Substitutions in a nanobody against a DNA ligase BRCT domain

The target is the BRCT domain of DNA ligase from Petrotoga mobilis.

Target sequence: KLEGPLKGLVICQTGALSKMTRQEFAEYVESKGGTFSENVTKKTNILVVGENPGSKLDKAQSYGITIMSEEEFFDKYGES

Starting nanobody, numbered sequentially along the chain: QVQLQESGGGLVQPGGSLRLSCAASGLTSSINIASWYRQAPGKERELVATTLFSIGYSQYADSVKGRFTISRDNAKNTVSLQMNSLKPEDTAVYYCNLRAFEGYPQYSYWGQGTQVTVSS

Predicted complex (target, then binder):
Amino acid sequence: KLEGPLKGLVICQTGALSKMTRQEFAEYVESKGGTFSENVTKKTNILVVGENPGSKLDKAQSYGITIMSEEEFFDKYGES
Amino acid sequence: QVQLQESGGGLVQPGGSLRLSCAASGLTSSINIASWYRQAPGKERELVATTLFSIGYSQYADSVKGRFTISRDNAKNTVSLQMNSLKPEDTAVYYCNLRAFEGYPQYSYWGQGTQVTVSS
């Protein structure tokens, strides 16, 4: 695992992001030390929400998973 | 200390309307998600409505779509649930859930609940 601000975090995405494709986001997460997950599970730490989110949002809420918008995510974990 | 208080519950006839409010005090972080849940006697608590403020997205349980609307009162840091065309099946205790955002992990706050009874 690479070092970075996402070290130890499992990140999932729902909806379309404006900044990058899903593949690019997965690579971004891994490059910052995180783990990209295709599905929400109880091990997921953060669900990043883009436009037109799907059923992953419901699951994340039921599991108590941290939910943030794309803008909130990159504001917190993006590099300046 | 953050405290949430629901209000606006009560007894209403079928087809009537109620507006629930959830007021927060002591909150220093921005709320990024607000939700309403309900629990009828002998049933599991269920999600009724949720809204993600930063993207303007709202989601509703199928049983309430078109009848309920979640909204925010900008002036008072309150969240409301407008309930129209009420049915006996909507009878439940309604709970407000607010999620504050300062990053991971995210803190969640619950109210004590307000009773809604829909009966002739």
């Amino acid at each position: 695992k690479l070092e970075g601000p996402l070290k130890g975090l499992v990140i999932c995405q729902t909806g379309a992001l404006s900044k990058m494709t899903r593949q690019e986001f997965a690579e971004y997460v891994e490059s910052k030390g995180g783990t990209f997950s295709e599905n929400v599970t109880k091990k997921t730490n953060i669900l990043v929400v883009g436009e037109n989110p799907g059923s992953k949002l419901d699951k994340a809420q039921s599991y108590g998973i941290t939910i943030m918008s794309e803008e909130e995510f990159f504001d917190k974990y993006g590099e300046s | 200390q953050v405290q949430l208080q629901e209000s606006g519950g009560g007894l209403v006839q079928p087809g009537g309307s109620l507006r629930l409010s959830c007021a927060a005090s002591g909150l220093t972080s921005s709320i990024n998600i607000a939700s309403w849940y309900r629990q009828a006697p002998g049933k599991e608590r269920e999600l009724v409505a949720t809204t993600l403020f930063s993207i303007g997205y709202s989601q509703y349980a199928d049983s309430v779509k078109g009848r309920f609307t979640i909204s925010r009162d900008n002036a008072k840091n309150t969240v409301s649930l407008q309930m129209n065309s009420l049915k006996p099946e909507d009878t439940a205790v309604y709970y407000c859930n607010l999620r504050a955002f300062e990053g991971y992990p995210q803190y969640s706050y619950w109210g004590q609940g307000t009773q809604v009874t829909v009966s002739s």

Every structure and binding outcome here comes from prediction, and none has been measured.

1. In the binder's CDR1, Asn32 hydrogen-bonds to the target's Glu72 and Ile67 backbone. What does N32K do to the starting design? Result: Predicted affinity decreases sharply, and no reliable pose emerges. Lysine could in principle pair with glutamate, but it may be too long to keep the backbone bond.

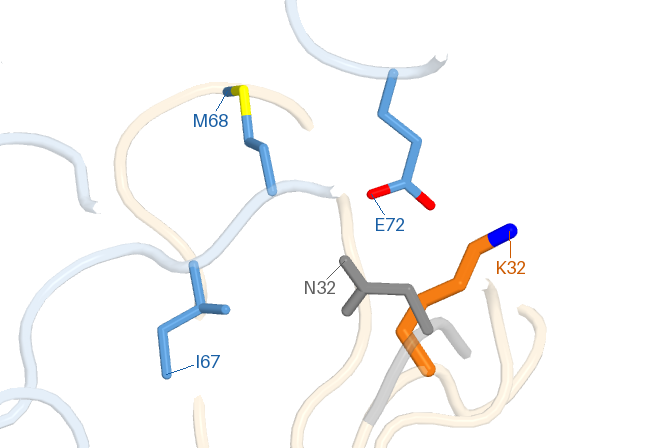
N32K, with the old side chain in gray, the new one in orange, and target Ile67, Met68 and Glu72 in blue. These views use one predicted model apiece and draw its polar contacts as dashes; the text follows the consensus of the predictions, so the two can differ.

2. Binder Ser35 hydrogen-bonds to target Gln61, while Phe101 in CDR3 rests against target Met68 and Glu72. What if both change along with Asn32, in N32T+S35K+F101H? Result: The mutant is a far poorer predicted binder than the start and cannot be placed with confidence. Disturbing two polar contacts and a hydrophobic one may be too much, though the effects cannot be separated.

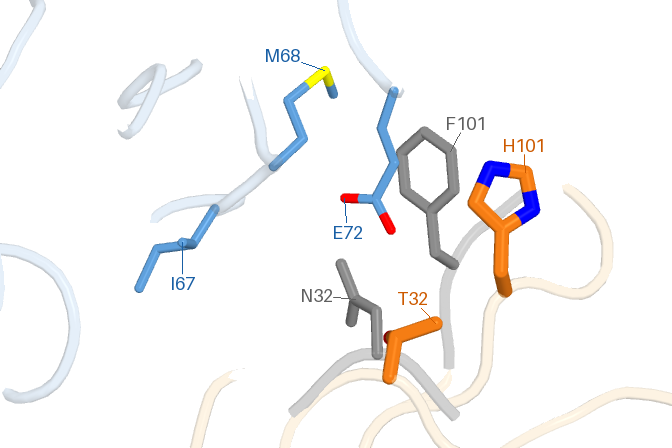
N32T and F101H, laid onto the earlier pose beside target Ile67, Met68 and Glu72.

3. Binder Ser54 hydrogen-bonds to target Ser69, and binder Arg99 to the target's Ile65 backbone. Gly103 in CDR3 only grazes the surface. How does S54H+R99Y+G103F fare? Result: Predicted binding is greatly reduced, with no dependable pose. Three new rings may be hard to accommodate, and tyrosine may not reproduce arginine's backbone bond.

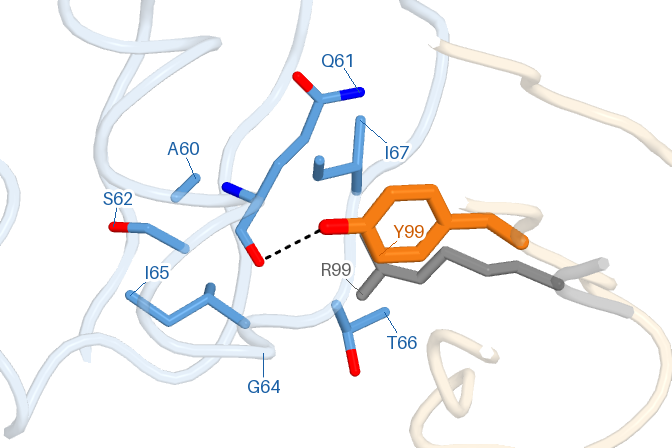
R99Y near target Gln61, Gly64, Ile65 and Thr66.

4. Ile33 in CDR1 lies against target Ile67, a strand residue. Does moving a methyl branch, as I33L does, matter? Result: Predicted affinity increases, and this mutant becomes the running best. Leu33 still meets target Ile67, while binder Leu52 loses contact with target Leu57. Leucine may fit more comfortably, but the contacts do not explain the gain.

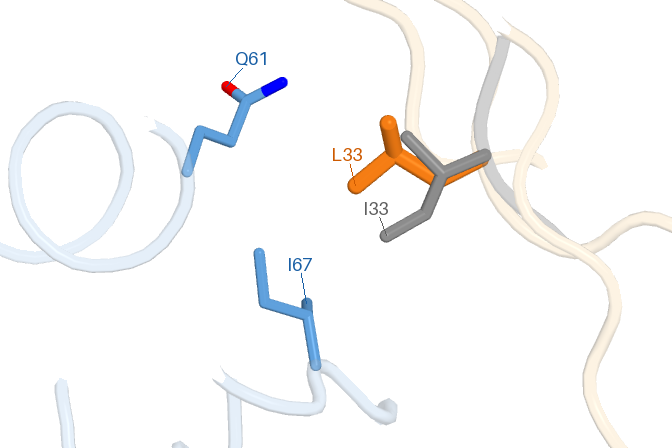
I33L beside target Gln61 and Ile67.

5. In CDR2, Thr50 packs against and hydrogen-bonds to target Gln61, and Leu52 touches target Val49. What happens when they change with binder Gly103, in T50N+L52I+G103Y? Result: This is expected to be a much weaker binder than the running best. Its placement is uncertain, so reshaped CDR2 packing and added CDR3 bulk are only possible causes.

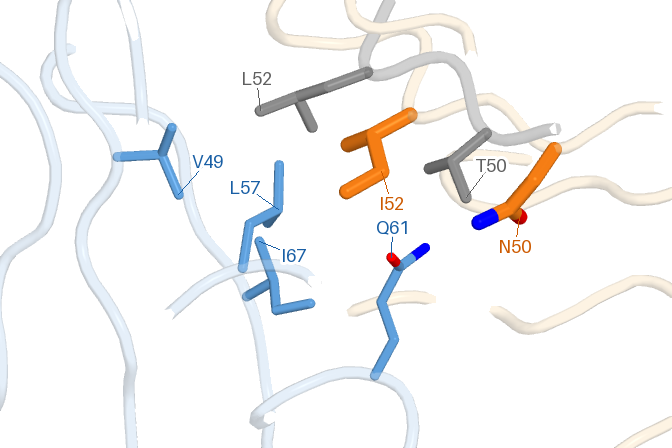
T50N and L52I with target Val49, Leu57, Gln61 and Ile67.

6. Binder Tyr104 lies against target Leu9, Asn45, Ile46 and Thr66, also hydrogen-bonding to Asn45. What follows from R99Q+F101L+Y104G, which changes it and two other CDR3 contact residues? Result: Predicted affinity decreases steeply, and no convincing complex forms. Losing the tyrosine ring and shortening Arg99 plausibly deprive the loop of much of its grip.

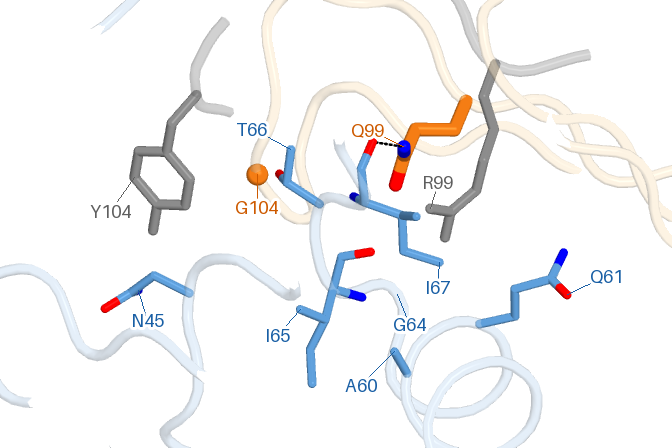
R99Q and Y104G with target Asn45, Gln61, Ile65 and Thr66.

7. Binder Leu52 meets target Val49, while nearby Ile55 in CDR2 just brushes target Val49, Gly50 and Ser69. What is the effect of L52V+I55L? Result: The pair is expected to reduce affinity greatly, leaving the pose unresolved. Valine may be too short for the hydrophobic patch, although the substitution at 55 could also contribute.

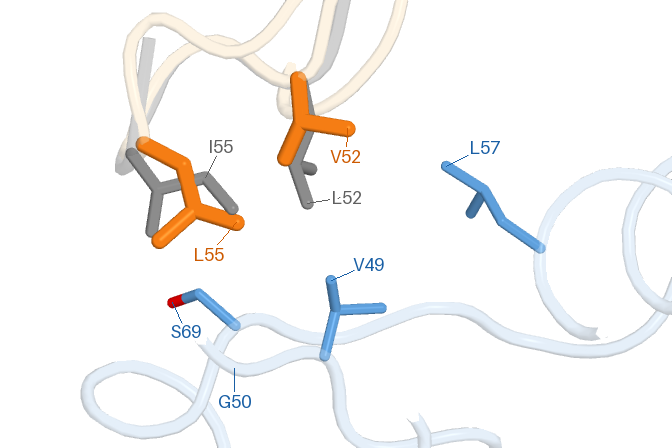
L52V and I55L near target Val49, Gly50, Leu57 and Ser69.

8. Binder Tyr104 still occupies the patch around target Asn45. What does Y104R do alone? Result: Predicted binding is much reduced. Arg104 lies instead against target Lys76 and Tyr77 and hydrogen-bonds to the Lys76 backbone, while the backbone of binder Gln106 loses its bond to target Thr66. A positive charge beside a lysine may be a poor replacement for an aromatic ring.

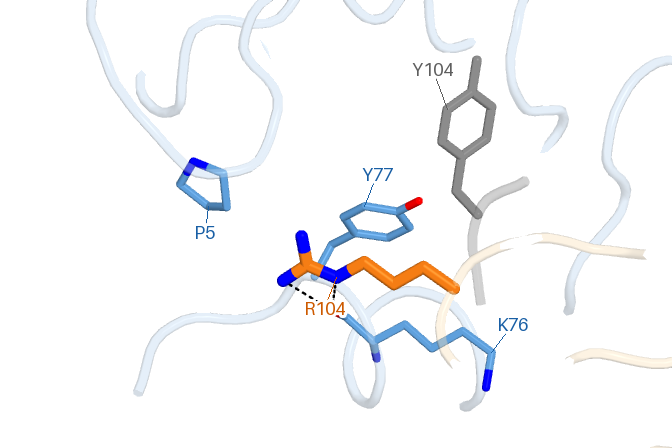
Y104R with target Pro5, Lys76 and Tyr77, the old binder laid onto the new pose.

9. Binder Leu52 contacts target Val49, whereas Tyr107 in CDR3 has no consistent target partner. Where does L52I+Y107N lead? Result: The mutant is a much poorer predicted binder. Ile52 touches both Val49 and Leu57 of the target, and Asn107 makes no steady contact, so the contacts leave the loss unexplained. Either substitution might affect the binder's own loop shape.

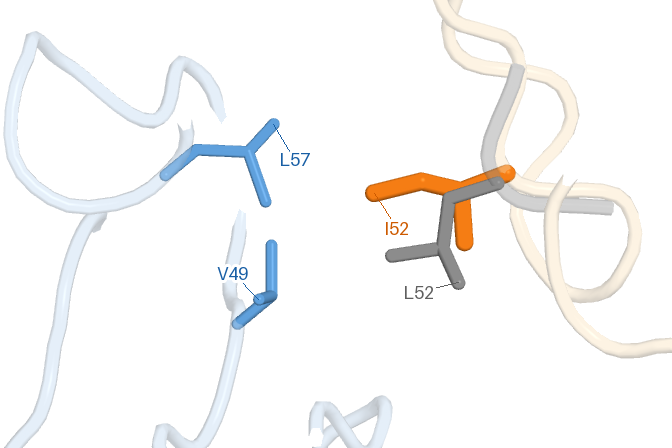
L52I beside target Val49 and Leu57.

10. Binder Tyr57 covers target Pro53 and Leu57. What if it changes with the CDR2 residues facing target Gln61 and Val49, in T50D+L52Y+Y57M? Result: Predicted affinity decreases markedly, and the model finds no trustworthy pose. Aspartate may bring an unwelcome charge near target Asp58, and tyrosine may crowd binder position 52.

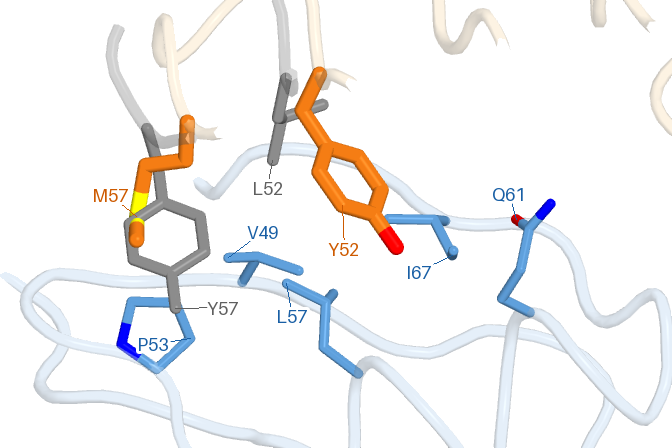
L52Y and Y57M among target Val49, Pro53, Leu57, Gln61 and Ile67.

11. Binder Tyr57 retains those contacts, and Pro105 in CDR3 skims target Thr66. How does Y57H+P105G compare? Result: Predicted binding is improved, and both substitutions join I33L in the running best. His57 keeps target Pro53, and Gly105 has no steady partner. Binder Leu47 now meets target Asp58, and binder Gln59 gains the target's Leu57 and Gly54 backbone. In CDR3, Phe101 leaves target Glu72, and Tyr104 trades the target's Leu9 and Asn45 for Lys76 and Tyr77. A smaller ring and a more flexible loop may let the interface settle, but neither substitution is tested alone.

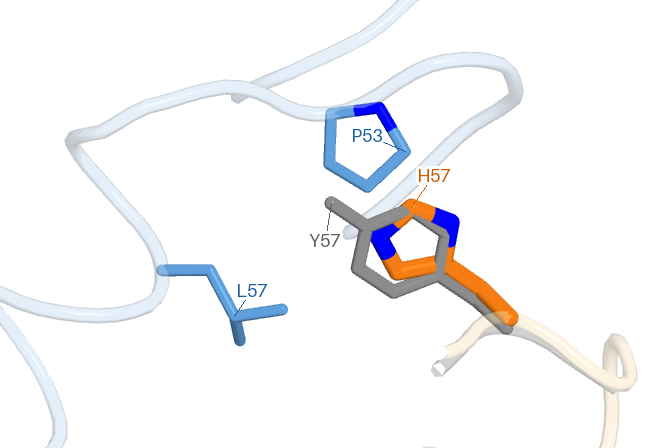
Y57H beside target Pro53 and Leu57.

12. Binder Phe101 now touches target Thr66, Met68 and Lys76. The binder's Gly103 backbone bonds to that lysine, and its Ser35 to target Gln61. What comes of S35G+F101N+G103Y? Result: A far weaker binder is expected, with no well-defined pose. Removing a hydroxyl and a hydrophobic ring probably costs contacts, and replacing glycine may constrain the loop.

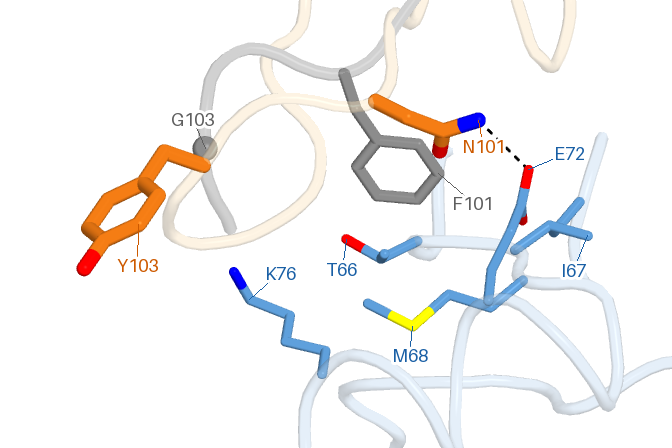
F101N and G103Y with target Thr66, Met68, Glu72 and Lys76.

13. Three binder residues line the target's Ile65 to Ile67 stretch: Leu33 through packing, Arg99 through a hydrogen bond to the backbone, and Gln106 through both. What does L33P+R99I+Q106R do? Result: Predicted affinity decreases greatly, and the binding geometry is uncertain. Isoleucine's side chain cannot hydrogen-bond and proline may distort CDR1, either of which could loosen the hold on this stretch.

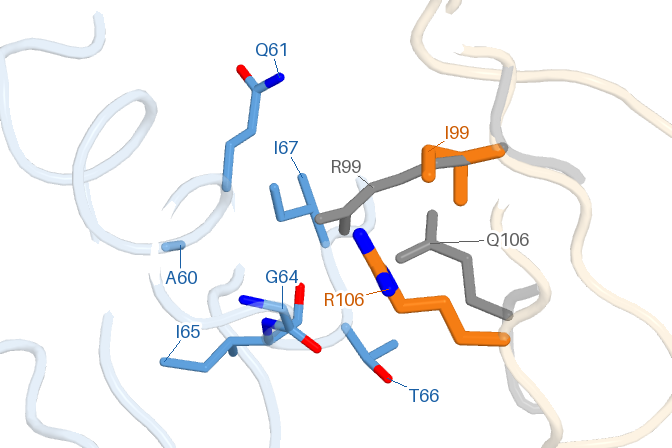
R99I and Q106R, laid onto the earlier pose near target Ile65, Thr66 and Ile67.

14. Binder Leu52 touches target Val49, Phe101 sits over target Met68, and Tyr104 lies on target Lys76 and Tyr77, bonding to the lysine's backbone. What about L52M+F101L+Y104F? Result: The mutant is a better predicted binder, and all three substitutions enter the running best. Met52 spans target Val49, Ile67, Met68 and Ser69. Leu101 meets target Met68 and Glu72, and Phe104 keeps the ring's packing without the hydrogen bond. Binder Ser54 gains a bond to target Glu72, and binder Gln106 packs against target Ile67. Methionine's flexible reach is a plausible contributor, though the gain belongs to the set.

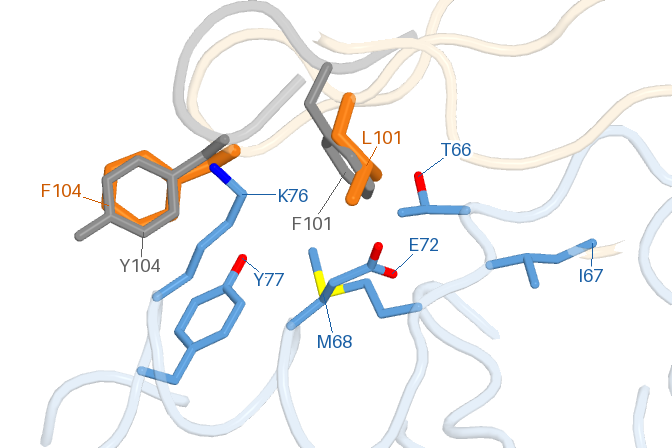
F101L and Y104F with target Met68, Glu72, Lys76 and Tyr77.

15. Binder Gln59 hydrogen-bonds to the target's Asp58 and Gly54 backbone and touches its Leu57. What if it changes along with the broadly packed Met52, in M52A+Q59I? Result: Predicted binding is reduced, and the pose shifts. Ala52 reaches only target Ile67, while Ile59 lies against target Asp58, Gln61 and Ser62. CDR1 loses its bonds to target Glu72 and Gln61, and its Leu33 moves from target Ile67 to Gln61 and Gly64. The new packing apparently does not repay these losses.

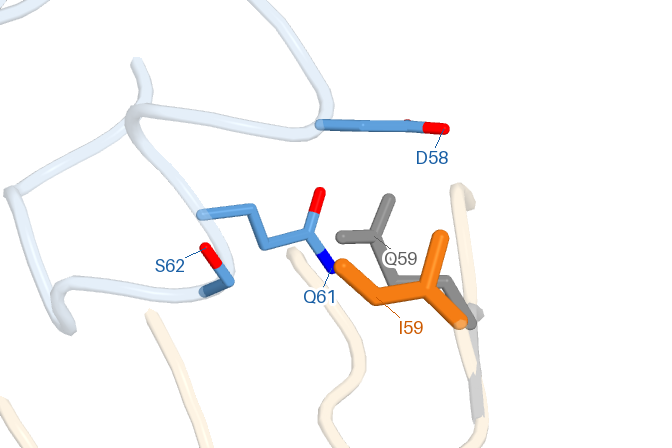
Q59I with target Asp58, Gln61 and Ser62, the old binder laid onto the new pose.

16. Binder Thr50 still packs against and bonds to Gln61 on a target helix. How does T50R fare? Result: It is expected to reduce affinity substantially. Arg50 keeps a bond to target Gln61, touches Leu57 and forms a salt bridge with Asp58, and binder Tyr37 also bonds to that glutamine. However, binder Leu47 loses target Asp58, and binder Gln59 loses target Gly54 and Leu57. The long side chain seems to displace contacts worth more than those it adds.

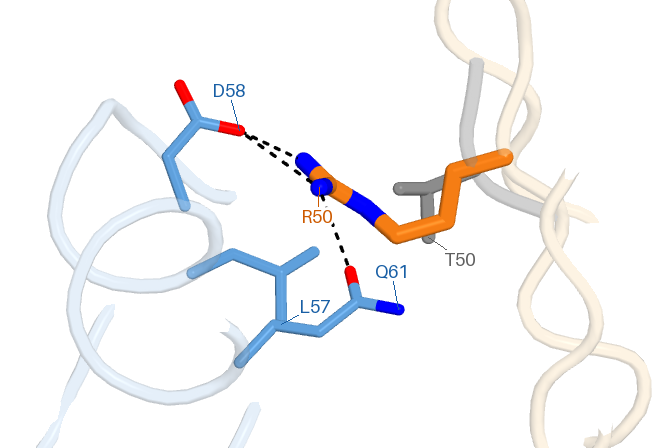
T50R beside target Leu57, Asp58 and Gln61.

17. In the binder, His57 touches target Pro53, Ser58 has no regular partner, and Arg99 bonds to the target's Ile65 backbone. What happens with H57Y+S58T+R99Q? Result: Predicted affinity decreases sharply, without a credible pose. Tyrosine at 57 allows a defined complex in earlier designs, so suspicion falls on the shorter side chain at 99, although it is not isolated.

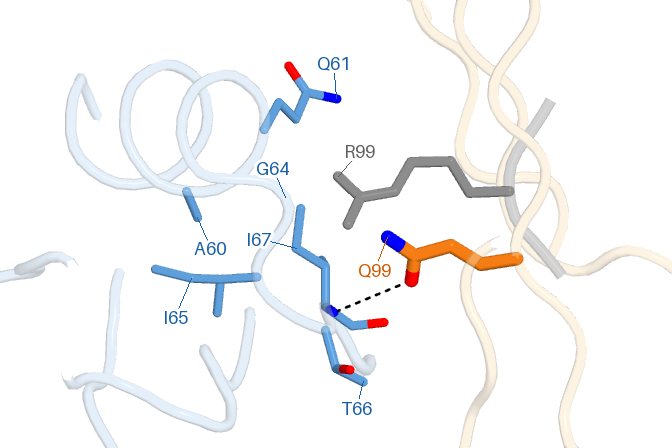
R99Q near target Gln61, Gly64, Ile65 and Thr66.

18. Binder Leu33 rests on target Ile67, and binder Ile55 lightly touches the surface around target Val49. What does L33R+I55H bring? Result: The mutant is expected to be a much weaker binder, and its position on the target is unclear. Placing a charge against hydrophobic Ile67 is a likely cost, with histidine's share unknown.

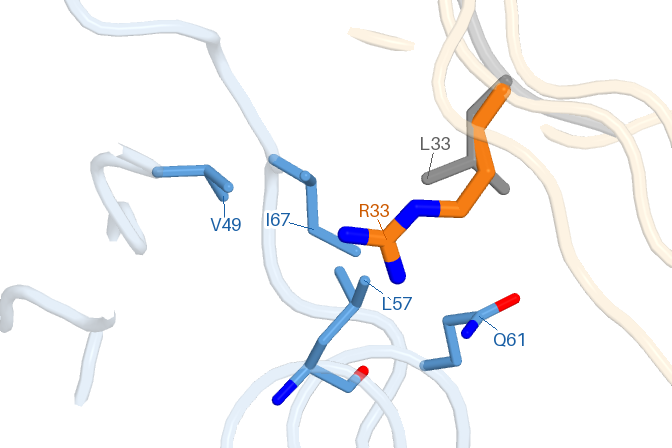
L33R, laid onto the earlier pose among target Val49, Leu57, Gln61 and Ile67.

The overall best is mutant 14, which carries I33L+L52M+Y57H+F101L+Y104F+P105G. It is a far better predicted binder than the start, with a confidently modelled interface.

Final sequence: QVQLQESGGGLVQPGGSLRLSCAASGLTSSINLASWYRQAPGKERELVATTMFSIGHSQYADSVKGRFTISRDNAKNTVSLQMNSLKPEDTAVYYCNLRALEGFGQYSYWGQGTQVTVSS

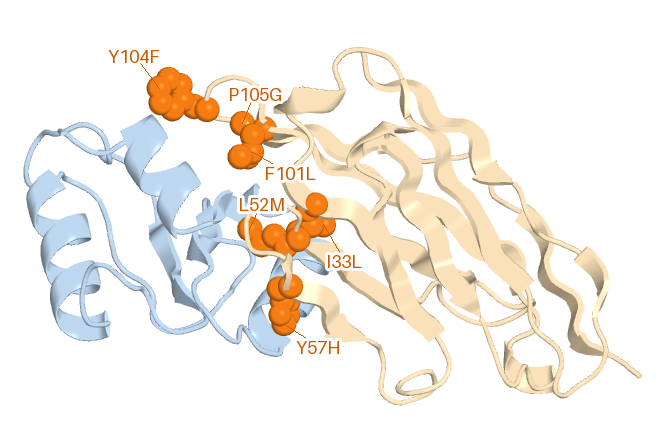
The final complex, with the target in pale blue, the binder in pale orange, and side chains that differ from the start as orange spheres.

What, then, does this target want from a binder? Around its Val49, Ile67 and Met68, the predictions favor hydrophobic, nonaromatic side chains: leucine at binder positions 33 and 101, and methionine at 52. They also favor polar partners for the target's backbone, with binder Asn32 and Gln106 bonding to target Ile67, and binder Arg99 to target Ile65.

Along the target helix bearing Asp58 and Gln61, the favored binder has small hydroxyl residues at 35 and 50, supported by framework Leu47 and by Gln59, with His57 against target Pro53 nearby. At the other helix, binder Asn32 and Ser54 bond to target Glu72, the binder's Gly103 backbone bonds to target Lys76, and an aromatic ring at 104 covers target Lys76 and Tyr77.

The predictions argue most directly against long, positively charged side chains at binder positions 32, 50 and 104, each tested alone. Replacing Arg99, enlarging Gly103, or putting a short or beta-branched residue at 52 also accompanies lower predicted affinity, though always alongside other substitutions. A new contact, even a salt bridge, is best judged together with the contacts it displaces.